# Fitting an antibody to a phosphotransferase IIB component

How does an antibody grip a surface where lysines and carboxylates mingle with aliphatic side chains and exposed backbone? Every polar group it covers gives up water and needs a partner in return. That is the problem posed by this site on the lichenan-specific phosphotransferase enzyme IIB component from Bacillota.

Target sequence: MKILLVCSGGMSTSIVVKAVEKKAAELKEDIYVEAVSTTQFEDRVKDFDVVLIAPQVKHRKQYFDEIASKYEVPTGLIEPQAYGPFGGEKIIQQAKKLLKGV

Starting antibody Fv: VH: QVQLVQSGAEVKKPGSSVKVSCKASGGTIRSRAVGWVRQAPGQGLEWVGSVLALLRDTNYARKFQGRVTITADKSSNIAYMELTSLRFEDTAVYYCARAGRVRDSDGNLYNSYGMAVWGQGTTVTVSS VL: QSALTQPPSASGSPGQSVTISCTGTYNDVEDFNYVSWYQQHAGKVPKLMIFEVNKRPSGVPDRFSGSKSGNTASLTVSGLQAEDEADYYCSSYSKSTETYVFGGGTKLTVL

Backbone model:
């Protein structure tokens, strides 16, 4: 499963990516996560299974939704509580739930 | 625009099996679950089950567990539903259906759990 | 979610409003955030009319609206027209069981 995290950048992004990678390794799941800025998003989204939107860029959600819909990639907004060093499991479960549902 | 095209009508004897196909065009089945819904003559809609090809995740309604197998071939973009040990009560129209991105009346896009895309249906008749 | 209960029939005259209920037998708060409504004319495939309780897909007339209270969802059809005569089904998605369940259906008659 390939997760694209769209964010504003900065140190919190690296912390969240590492939290997801650590939890994926603990769960022994094949999960790839990559973080991109708003300006990189359109070029990268087609290569991913699911988009997760950082709380800092929630005001751009409609833009991300429009671009992702061209490639049938589901999108979800990460809750502020999950956007940190201990949010890896919540983020992984949110990604799975976005792929599930008919 | 995703479209779902199903295989043709089938007539089967009790105790036999049927396998219905559902081919997606204008989109992929890889990253979204494909569901199956049936409707017996004069009856309501009934959930059969689903497959998410990407995670190899299947889900079957309790009524059909042990008799139904739902699969997907990501490379051909086809989902399948196989029902075994057919009974007269299995006579129905079988639909494949898919949730997806739905634009609402205000122009906003959502990852809907509502089934916005339906196949045309496949009539399965079980008779002796 | 075990079962969704709908009235088997409903009716109204042209221009009136009709509300169709959909009640669950147990309640998971997440499950009732994912109620959808489908319209089915005789011999046709179902059409999504309402998703996620109260959202209307583009192209569905605004006289169709949805709501919920507790474990009961409702579809309201206002300004009834002859073409609204159809069967209506609610459904819910359970995140805990990852399954859909349908109501038994309501036959709406326009008098």
């Amino acid at each position: 499963m390939k997760i694209l995290l769209v964010c504003s950048g900065g140190m919190s992004t690296s912390i969240v990516v590492k939290a997801v990678e650590k939890k994926a390794a603990e769960l022994k799941e094949d999960i790839y996560v990559e973080a991109v800025s708003t300006t990189q998003f359109e070029d990268r989204v087609k290569d991913f299974d699911v988009v997760l939107i950082a709380p800092q860029v929630k005001h751009r959600k409609q833009y991300f939704d429009e671009i992702a819909s061209k490639y049938e990639v589901p999108t979800g907004l990460i809750e502020p509580q999950a956007y940190g060093p201990f949010g890896g499991e919540k983020i992984i479960q949110q990604a799975k739930k976005l792929l599930k549902g008919v | 625009q995703v479209q779902l095209v199903q295989s043709g009508a089938e007539v089967k004897k009790p105790g036999s099996s049927v396998k219905v196909s559902c081919k997606a065009s204008g989109g992929t089945i890889r990253s979204r679950a494909v569901g199956w819904v049936r409707q017996a003559p004069g009856q309501g809609l009934e959930w059969v089950g689903s497959v998410l090809a990407l995670l190899r995740d299947t889900n079957y309604a309790r009524k059909f567990q042990g008799r139904v197998t739902i699969t997907a071939d990501k490379s051909s973009n086809i989902a399948y539903m196989e029902l075994t040990s057919l009974r007269f009560e299995d006579t129905a129209v079988y639909y494949c259906a898919r949730a997806g991105r739905v634009r609402d009346s205000d122009g906003n896009l959502y990852n809907s759990y509502g089934m916005a895309v339906w196949g045309q249906g496949t009539t399965v008749t079980v008779s002796s | 979610q075990s079962a969704l209960t709908q009235p088997p029939s409903a009716s109204g005259s042209p221009g009136q409003s009709v509300t169709i209920s959909c009640t669950g037998t147990y309640n998971d708060v997440e499950d009732f955030n994912y109620v959808s409504w489908y319209q089915q004319h005789a011999g046709k495939v179902p059409k999504l009319m309402i998703f996620e309780v109260n959202k209307r897909p583009s192209g569905v007339p605004d006289r169709f609206s949805g709501s919920k209270s507790g474990n009961t969802a409702s579809l309201t059809v206002s300004g009834l027209q002859a073409e609204d005569e159809a069967d209506y089904y609610c459904s819910s998605y359970s995140k805990s069981t990852e399954t859909y369940v349908f109501g038994g259906g309501t036959k709406l008659t326009v008098l």

All structures and binding outcomes here are computed, not measured. Antibody residues are marked VH or VL and numbered sequentially along each chain. Each design mutates the incumbent, the best design so far.

## VH R32N+L54K

Q: VH R32 in CDR-H1 and VH L54 in CDR-H2 have no known partners, since the starting antibody cannot be placed reliably. How does VH R32N+L54K fare?

A: It is predicted to fare worse, so the start remains the incumbent. One charge leaves and another arrives, but with the pose still uncertain, no contacts explain the result.

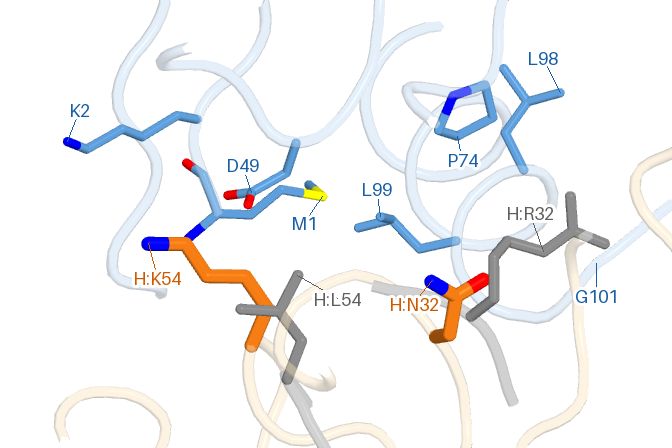
VH L54K and R32N near target M1, D49, P74 and L99, with old side chains gray, new ones orange and target residues blue. Dashes in these pictures mark polar contacts in a single prediction; the text counts only contacts that most of the models share.

## VH D57P + VL Y100L

Q: VH D57 in CDR-H2 and VL Y100 in CDR-L3 likewise lack known partners. Which way does affinity move with proline and leucine there?

A: Downward, in the prediction, and both mutations are dropped. Proline restricts the backbone and leucine removes an aromatic ring, but no dependable pose shows whether either matters.

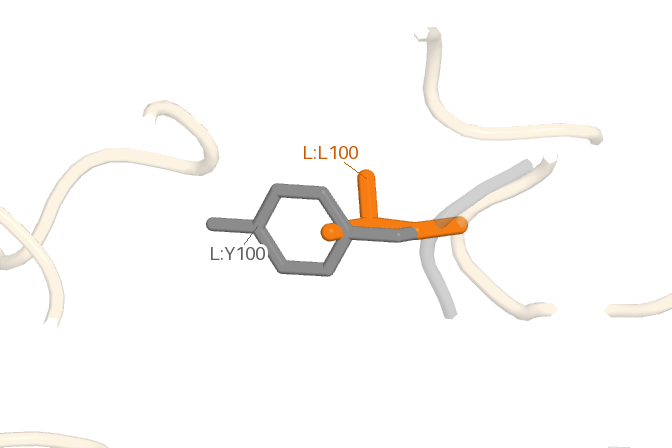
VL Y100L, with the old binder laid onto the new pose and no target residue close enough to draw.

## VH R30K+S31N+R101L

Q: VH R30 and S31 in CDR-H1 and VH R101 in CDR-H3 have no established contacts either. Should we worry about replacing them?

A: No, predicted binding improves greatly, and this becomes the incumbent. VH K30 forms a salt bridge with target D49. VH N31 rests on D49 and hydrogen-bonds to the target backbone at D49 and E72, while VH L101 packs against target S69, E72 and P74. Backbone recognition beside a nonpolar contact plausibly settles the pose, though no single mutation can take the credit.

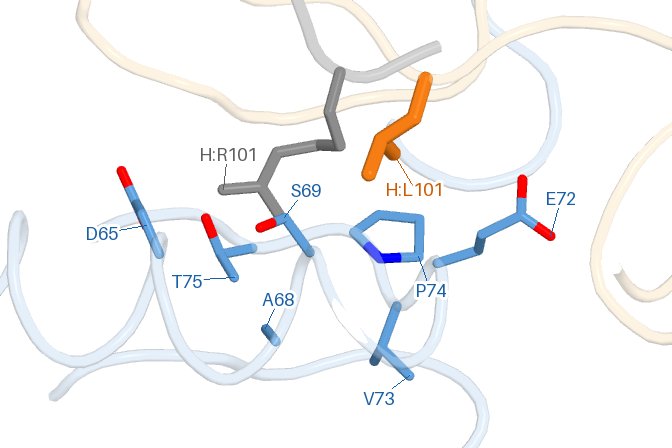
VH R101L beside target S69, E72, V73 and P74.

## VH L54A+Y110R

Q: VH L54 lies against target M1 and D49, and VH Y110 in CDR-H3 against target L98. Does VH L54A+Y110R improve binding?

A: Yes, predicted binding improves, and both mutations carry forward. VH A54 still touches D49 and makes a backbone-to-backbone hydrogen bond with M1, perhaps because a smaller residue lets the loop approach. VH R110 keeps the L98 contact, packs on target G101 and bonds to its backbone.

Elsewhere, VH R56 gains a salt bridge to target D30, VH K30 trades D49 for the backbone of target K46, and VL Y93 leaves target V102.

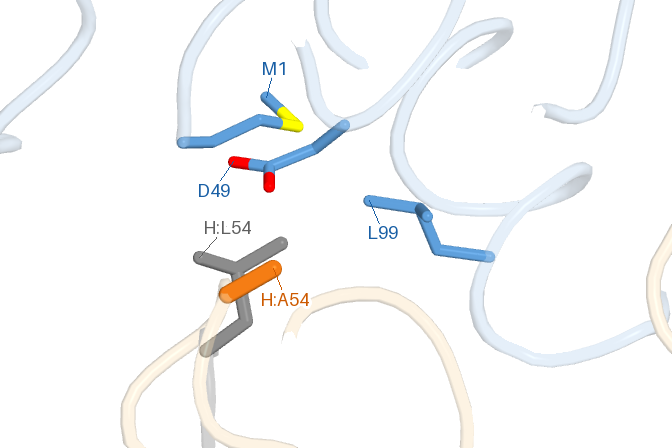
VH L54A beside target M1, D49 and L99.

## VH K30Y + VL E98W

Q: VH K30 bonds to the target K46 backbone, and VL E98 in CDR-L3 pairs with target K100. How do aromatic replacements fare?

A: Worse, by prediction, so the incumbent stays. VH Y30 packs on target D49 and VL W98 on K100, while VH N31 loses its bond to the target E72 backbone. The rings seem poor substitutes for polar interactions on this charged surface.

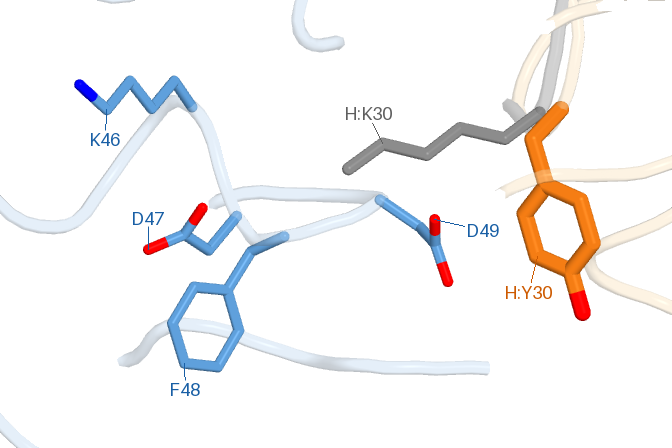
VH K30Y beside target K46, D47, F48 and D49.

## VH R32K+D57E

Q: VH R32 packs on target E72, bonds to its backbone and forms a salt bridge with it. VH D57 pairs with target K100. Where does affinity go with these charge-preserving swaps?

A: Predicted affinity goes up, giving a new incumbent. VH K32 keeps the packing and backbone bond without the salt bridge, and VH E57 still pairs with K100. CDR-H3 even sheds contacts along the target's C-terminal end, so the contacts do not explain the gain.

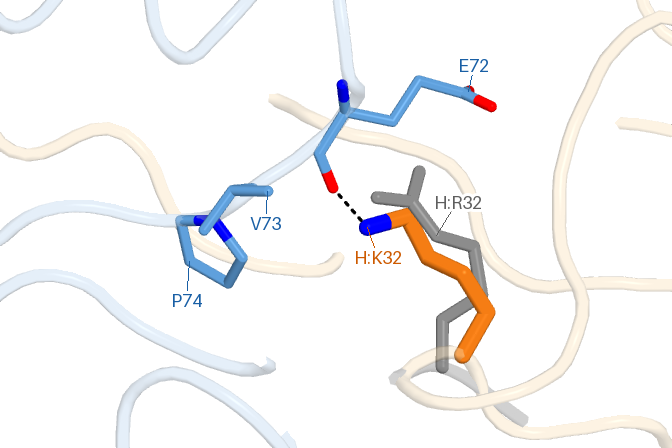
VH R32K beside target E72, V73 and P74.

## VH G107S + VL Y34I

Q: The backbone of VH G107 in CDR-H3 bonds to target K61, and VL Y34 in CDR-L1 leans on target V102. Is changing them cause for concern?

A: No, predicted binding is about the same, and the incumbent stays. VH S107 keeps the bond, which needs no particular side chain. VL I34 has no steady contact, so the tyrosine may be dispensable, or small gains elsewhere may compensate.

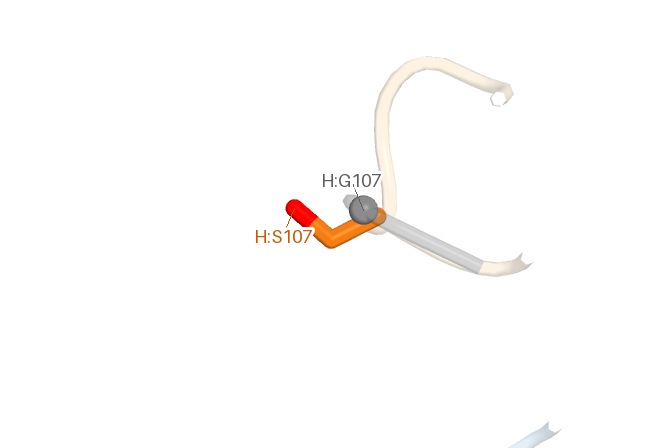
VH G107S, with no target residue close enough to draw.

## VH L52N+A54R+R110V

Q: In CDR-H2, VH L52 packs on target L99 and K100, while VH A54 bonds to target M1 and touches D49. VH R110 rests on target L98. Does this triple mutation improve binding?

A: No, predicted binding falls sharply, and the design is discarded. VH N52 exchanges packing for a bond to the L99 backbone. VH R54 gains a salt bridge with D49 but loses the M1 backbone bond, and VH V110 has no steady partner. VH L55 also leaves M1, and VH R56 loses its salt bridge to target D30. A disturbed CDR-H2 fit probably costs more than the new ion pair repays.

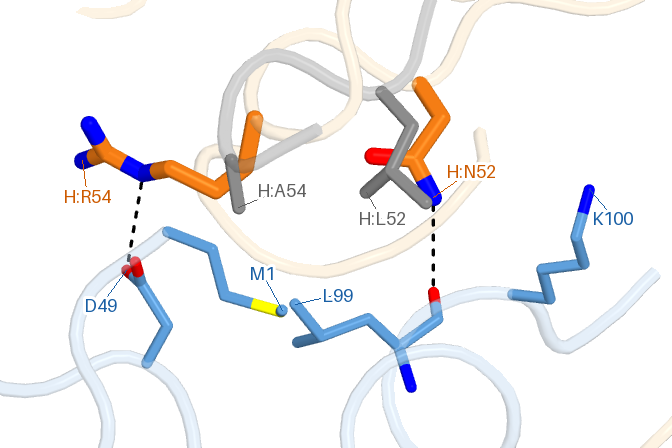
VH A54R and L52N beside target M1, D49, L99 and K100.

## VH R103L+L109W

Q: In CDR-H3, VH R103 pairs with target D65 but sits near the like charge of target K61. VH L109 packs on target D65, S69 and T75, bonding backbone to backbone with T75. How does VH R103L+L109W fare?

A: About equally in the model, so the incumbent remains. VH L103 loses steady contact, perhaps giving up attraction and repulsion together. VH W109 keeps the D65 packing and T75 bond, and VH N108 gains contacts with target G76 and L77.

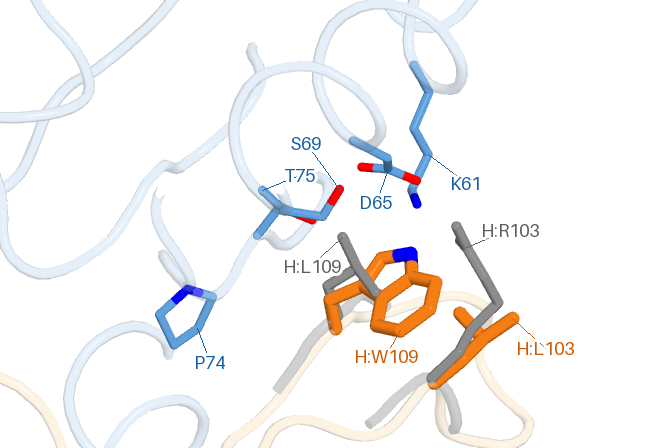
VH L109W and R103L near target K61, D65, S69 and T75.

## VH K30D+L101V+L109F

Q: VH K30 holds the target K46 backbone, VH L101 covers target S69, E72 and P74, and VH L109 lies on target D65, S69 and T75. Which way do these mutations move affinity?

A: Predicted affinity moves down, and none is kept. VH D30 only grazes target D49, a like charge, and VH N31 loses its E72 bond. The shorter VH V101 reaches only E72. VH F109 keeps the T75 bond and packs on target S69, E72 and V73. Charge reversal and lost reach are both plausible causes.

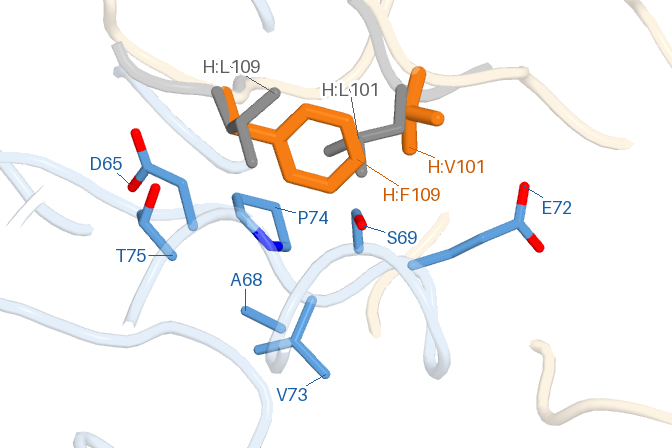
VH L109F and L101V near target S69, E72, V73, P74 and T75.

## VH R103Y+G107A

Q: VH R103 pairs with target D65 near K61, to which the VH G107 backbone bonds. Does VH R103Y+G107A put binding at risk?

A: No, it appears to leave predicted binding alone, and the incumbent stands. VH Y103 packs on D65 and hydrogen-bonds to it, while VH A107 preserves the K61 bond. A neutral donor apparently serves about as well as arginine here.

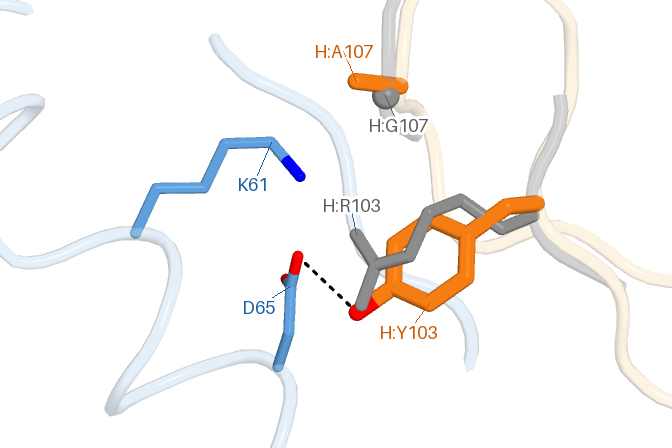
VH R103Y and G107A beside target K61 and D65.

## VH K30R+E57D

Q: VH K30 bonds to the target K46 backbone, and VH E57 pairs with target K100. Does restoring the starting residues improve binding?

A: No, predicted binding is on a par, so the incumbent stays. VH D57 keeps the salt bridge. VH R30 pairs with target D49, but nearness to the positive target K2 and loss of the VH N31 bond to E72 may offset that.

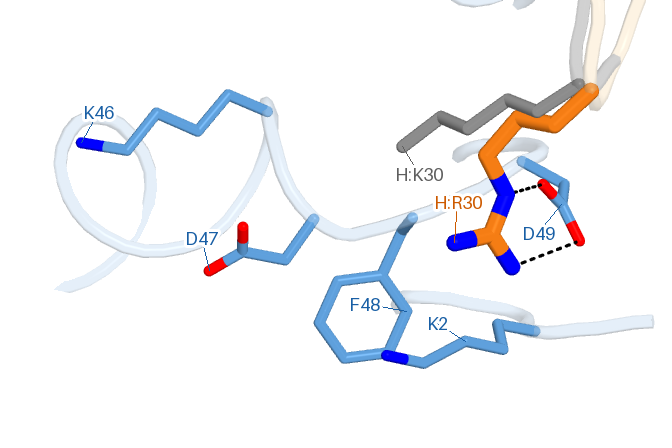
VH K30R among target K2, K46, D47, F48 and D49.

## VH K32E+Y113F

Q: VH K32 packs on target E72 and bonds to its backbone. VH Y113 in CDR-H3 covers target G101 and V102. How does VH K32E+Y113F fare?

A: It is predicted to fare about equally and is not adopted. VH F113 packs as before, suggesting the hydroxyl is unnecessary. VH E32 hardly meets E72, but VH K30 shifts to the target F48 backbone and a salt bridge with D49, which may cushion the loss.

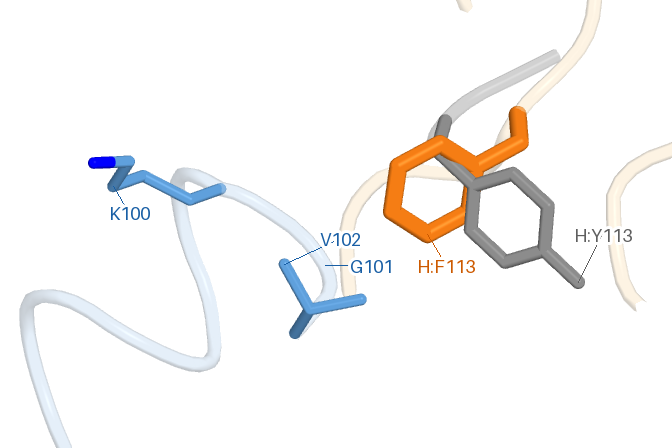
VH Y113F beside target K100, G101 and V102.

## VH R103E+R110I + VL Y34N

Q: VH R103 pairs with target D65, VH R110 rests on target L98, and VL Y34 touches target V102. Where does affinity go when all three change?

A: In the prediction it stays roughly put, as does the incumbent. VH E103 has no steady contact, VH I110 brushes target P74 and L98, and VL N34 skims V102. The original contacts therefore look peripheral.

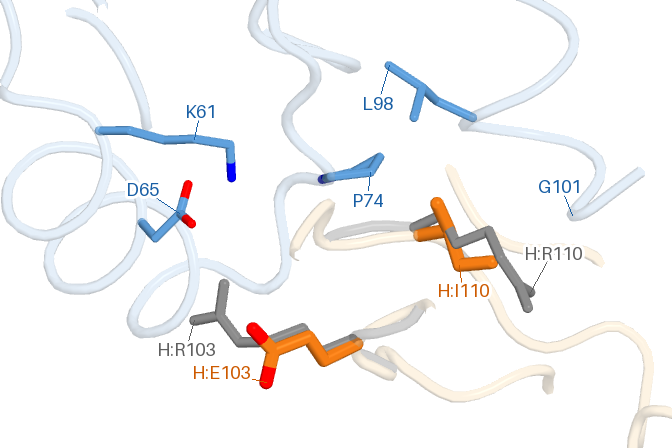
VH R110I and R103E near target K61, D65, P74, L98 and G101.

## VH R56H+Y113S

Q: VH R56 in CDR-H2 packs and pairs with target D30, and VH Y113 covers target G101 and V102. Should shortening both worry us?

A: No, computed binding hardly changes, and the incumbent holds. VH H56 hydrogen-bonds to D30, which may be enough. VH S113 makes only glancing contact, so even the ring seems optional, although a regained salt bridge from VL E98 to target K100 could compensate.

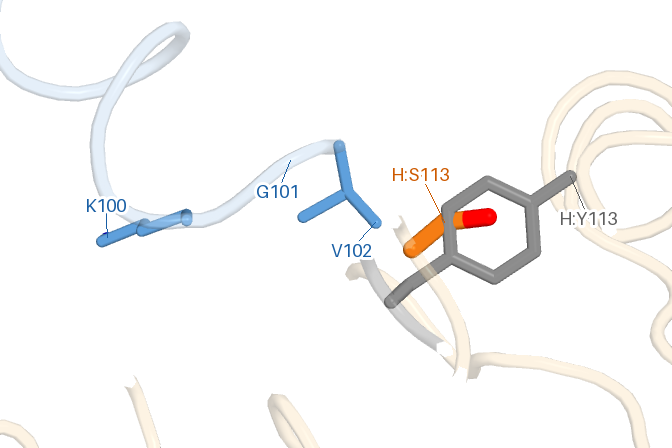
VH Y113S beside target K100, G101 and V102.

## VH E57D+L101F

Q: VH E57 pairs with target K100, and VH L101 packs on target S69, E72 and P74. Does VH E57D+L101F improve binding?

A: No, predicted binding is level, and the incumbent remains. VH D57 again keeps the salt bridge. VH F101 covers the same patch plus target V73, suggesting room for a ring but little reward for it.

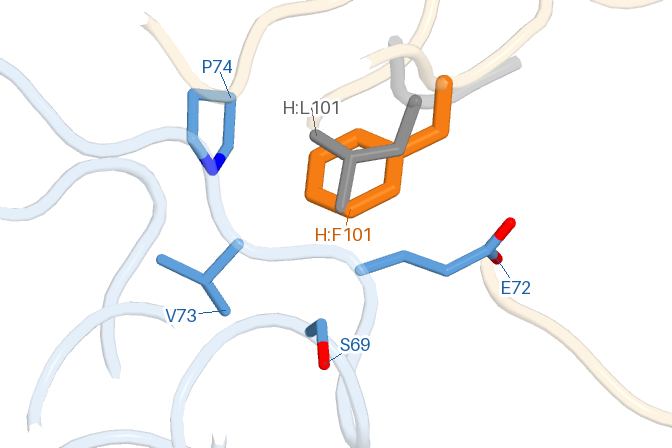
VH L101F beside target S69, E72, V73 and P74.

## VH A54G+L55V+G107M

Q: VH A54 bonds to target M1 and touches D49. VH L55 in CDR-H2 spans target M1, K96, L99 and K100, and the VH G107 backbone bonds to target K61. How does VH A54G+L55V+G107M fare?

A: Worse, by prediction, so it is set aside. VH G54 loses the M1 bond, and VH V55 reaches only L99. VH M107 keeps the K61 bond, as serine and alanine did, so the reduced CDR-H2 packing is the likelier cause.

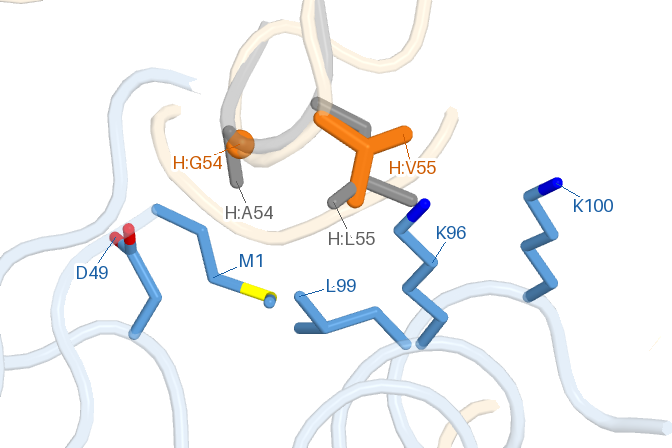
VH L55V and A54G near target M1, D49, K96, L99 and K100.

## What this target wants

The best design carries VH R30K+S31N+R32K+L54A+D57E+R101L+Y110R, with VL unchanged. It has a confidently modelled interface and far better predicted binding than the start.

Final sequence: VH: QVQLVQSGAEVKKPGSSVKVSCKASGGTIKNKAVGWVRQAPGQGLEWVGSVLAALRETNYARKFQGRVTITADKSSNIAYMELTSLRFEDTAVYYCARAGLVRDSDGNLRNSYGMAVWGQGTTVTVSS VL: QSALTQPPSASGSPGQSVTISCTGTYNDVEDFNYVSWYQQHAGKVPKLMIFEVNKRPSGVPDRFSGSKSGNTASLTVSGLQAEDEADYYCSSYSKSTETYVFGGGTKLTVL

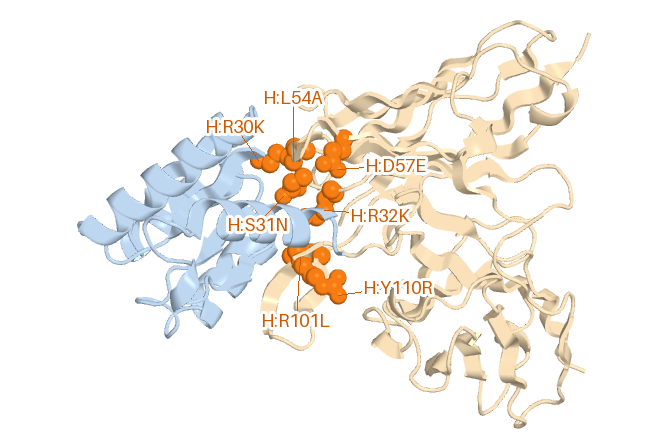
The final complex, with the target pale blue, the binder pale orange and side chains that differ from the start as orange spheres.

The predictions favor an interface carried by VH, combining nonpolar packing with hydrogen bonds to the target's backbone. Since mutations came in groups, each position's preference is an inference.

In CDR-H2, they favor leucines at VH 52 and 55 against target L99 and K100, alanine at VH 54 beside target M1, a hydrogen-bond donor at VH 56 for target D30, and either acid at VH 57 for K100. In CDR-H1, they favor lysine or arginine at VH 30 and asparagine at VH 31, near target D49. In CDR-H3, VH 101 suits leucine or phenylalanine over target S69, E72 and P74. The backbones of VH 107, 109 and 111 bond to target K61, T75 and L98, respectively, and VH R98 pairs with target E72. VH 103, 107, 110 and 113 and VL 34 appear tolerant of substitution.

The predictions argue against shortening the leucines at VH 52, 55 and 101, placing glycine or a long charged residue at VH 54, putting aspartate or tyrosine at VH 30, and trading a close fit for an extra salt bridge.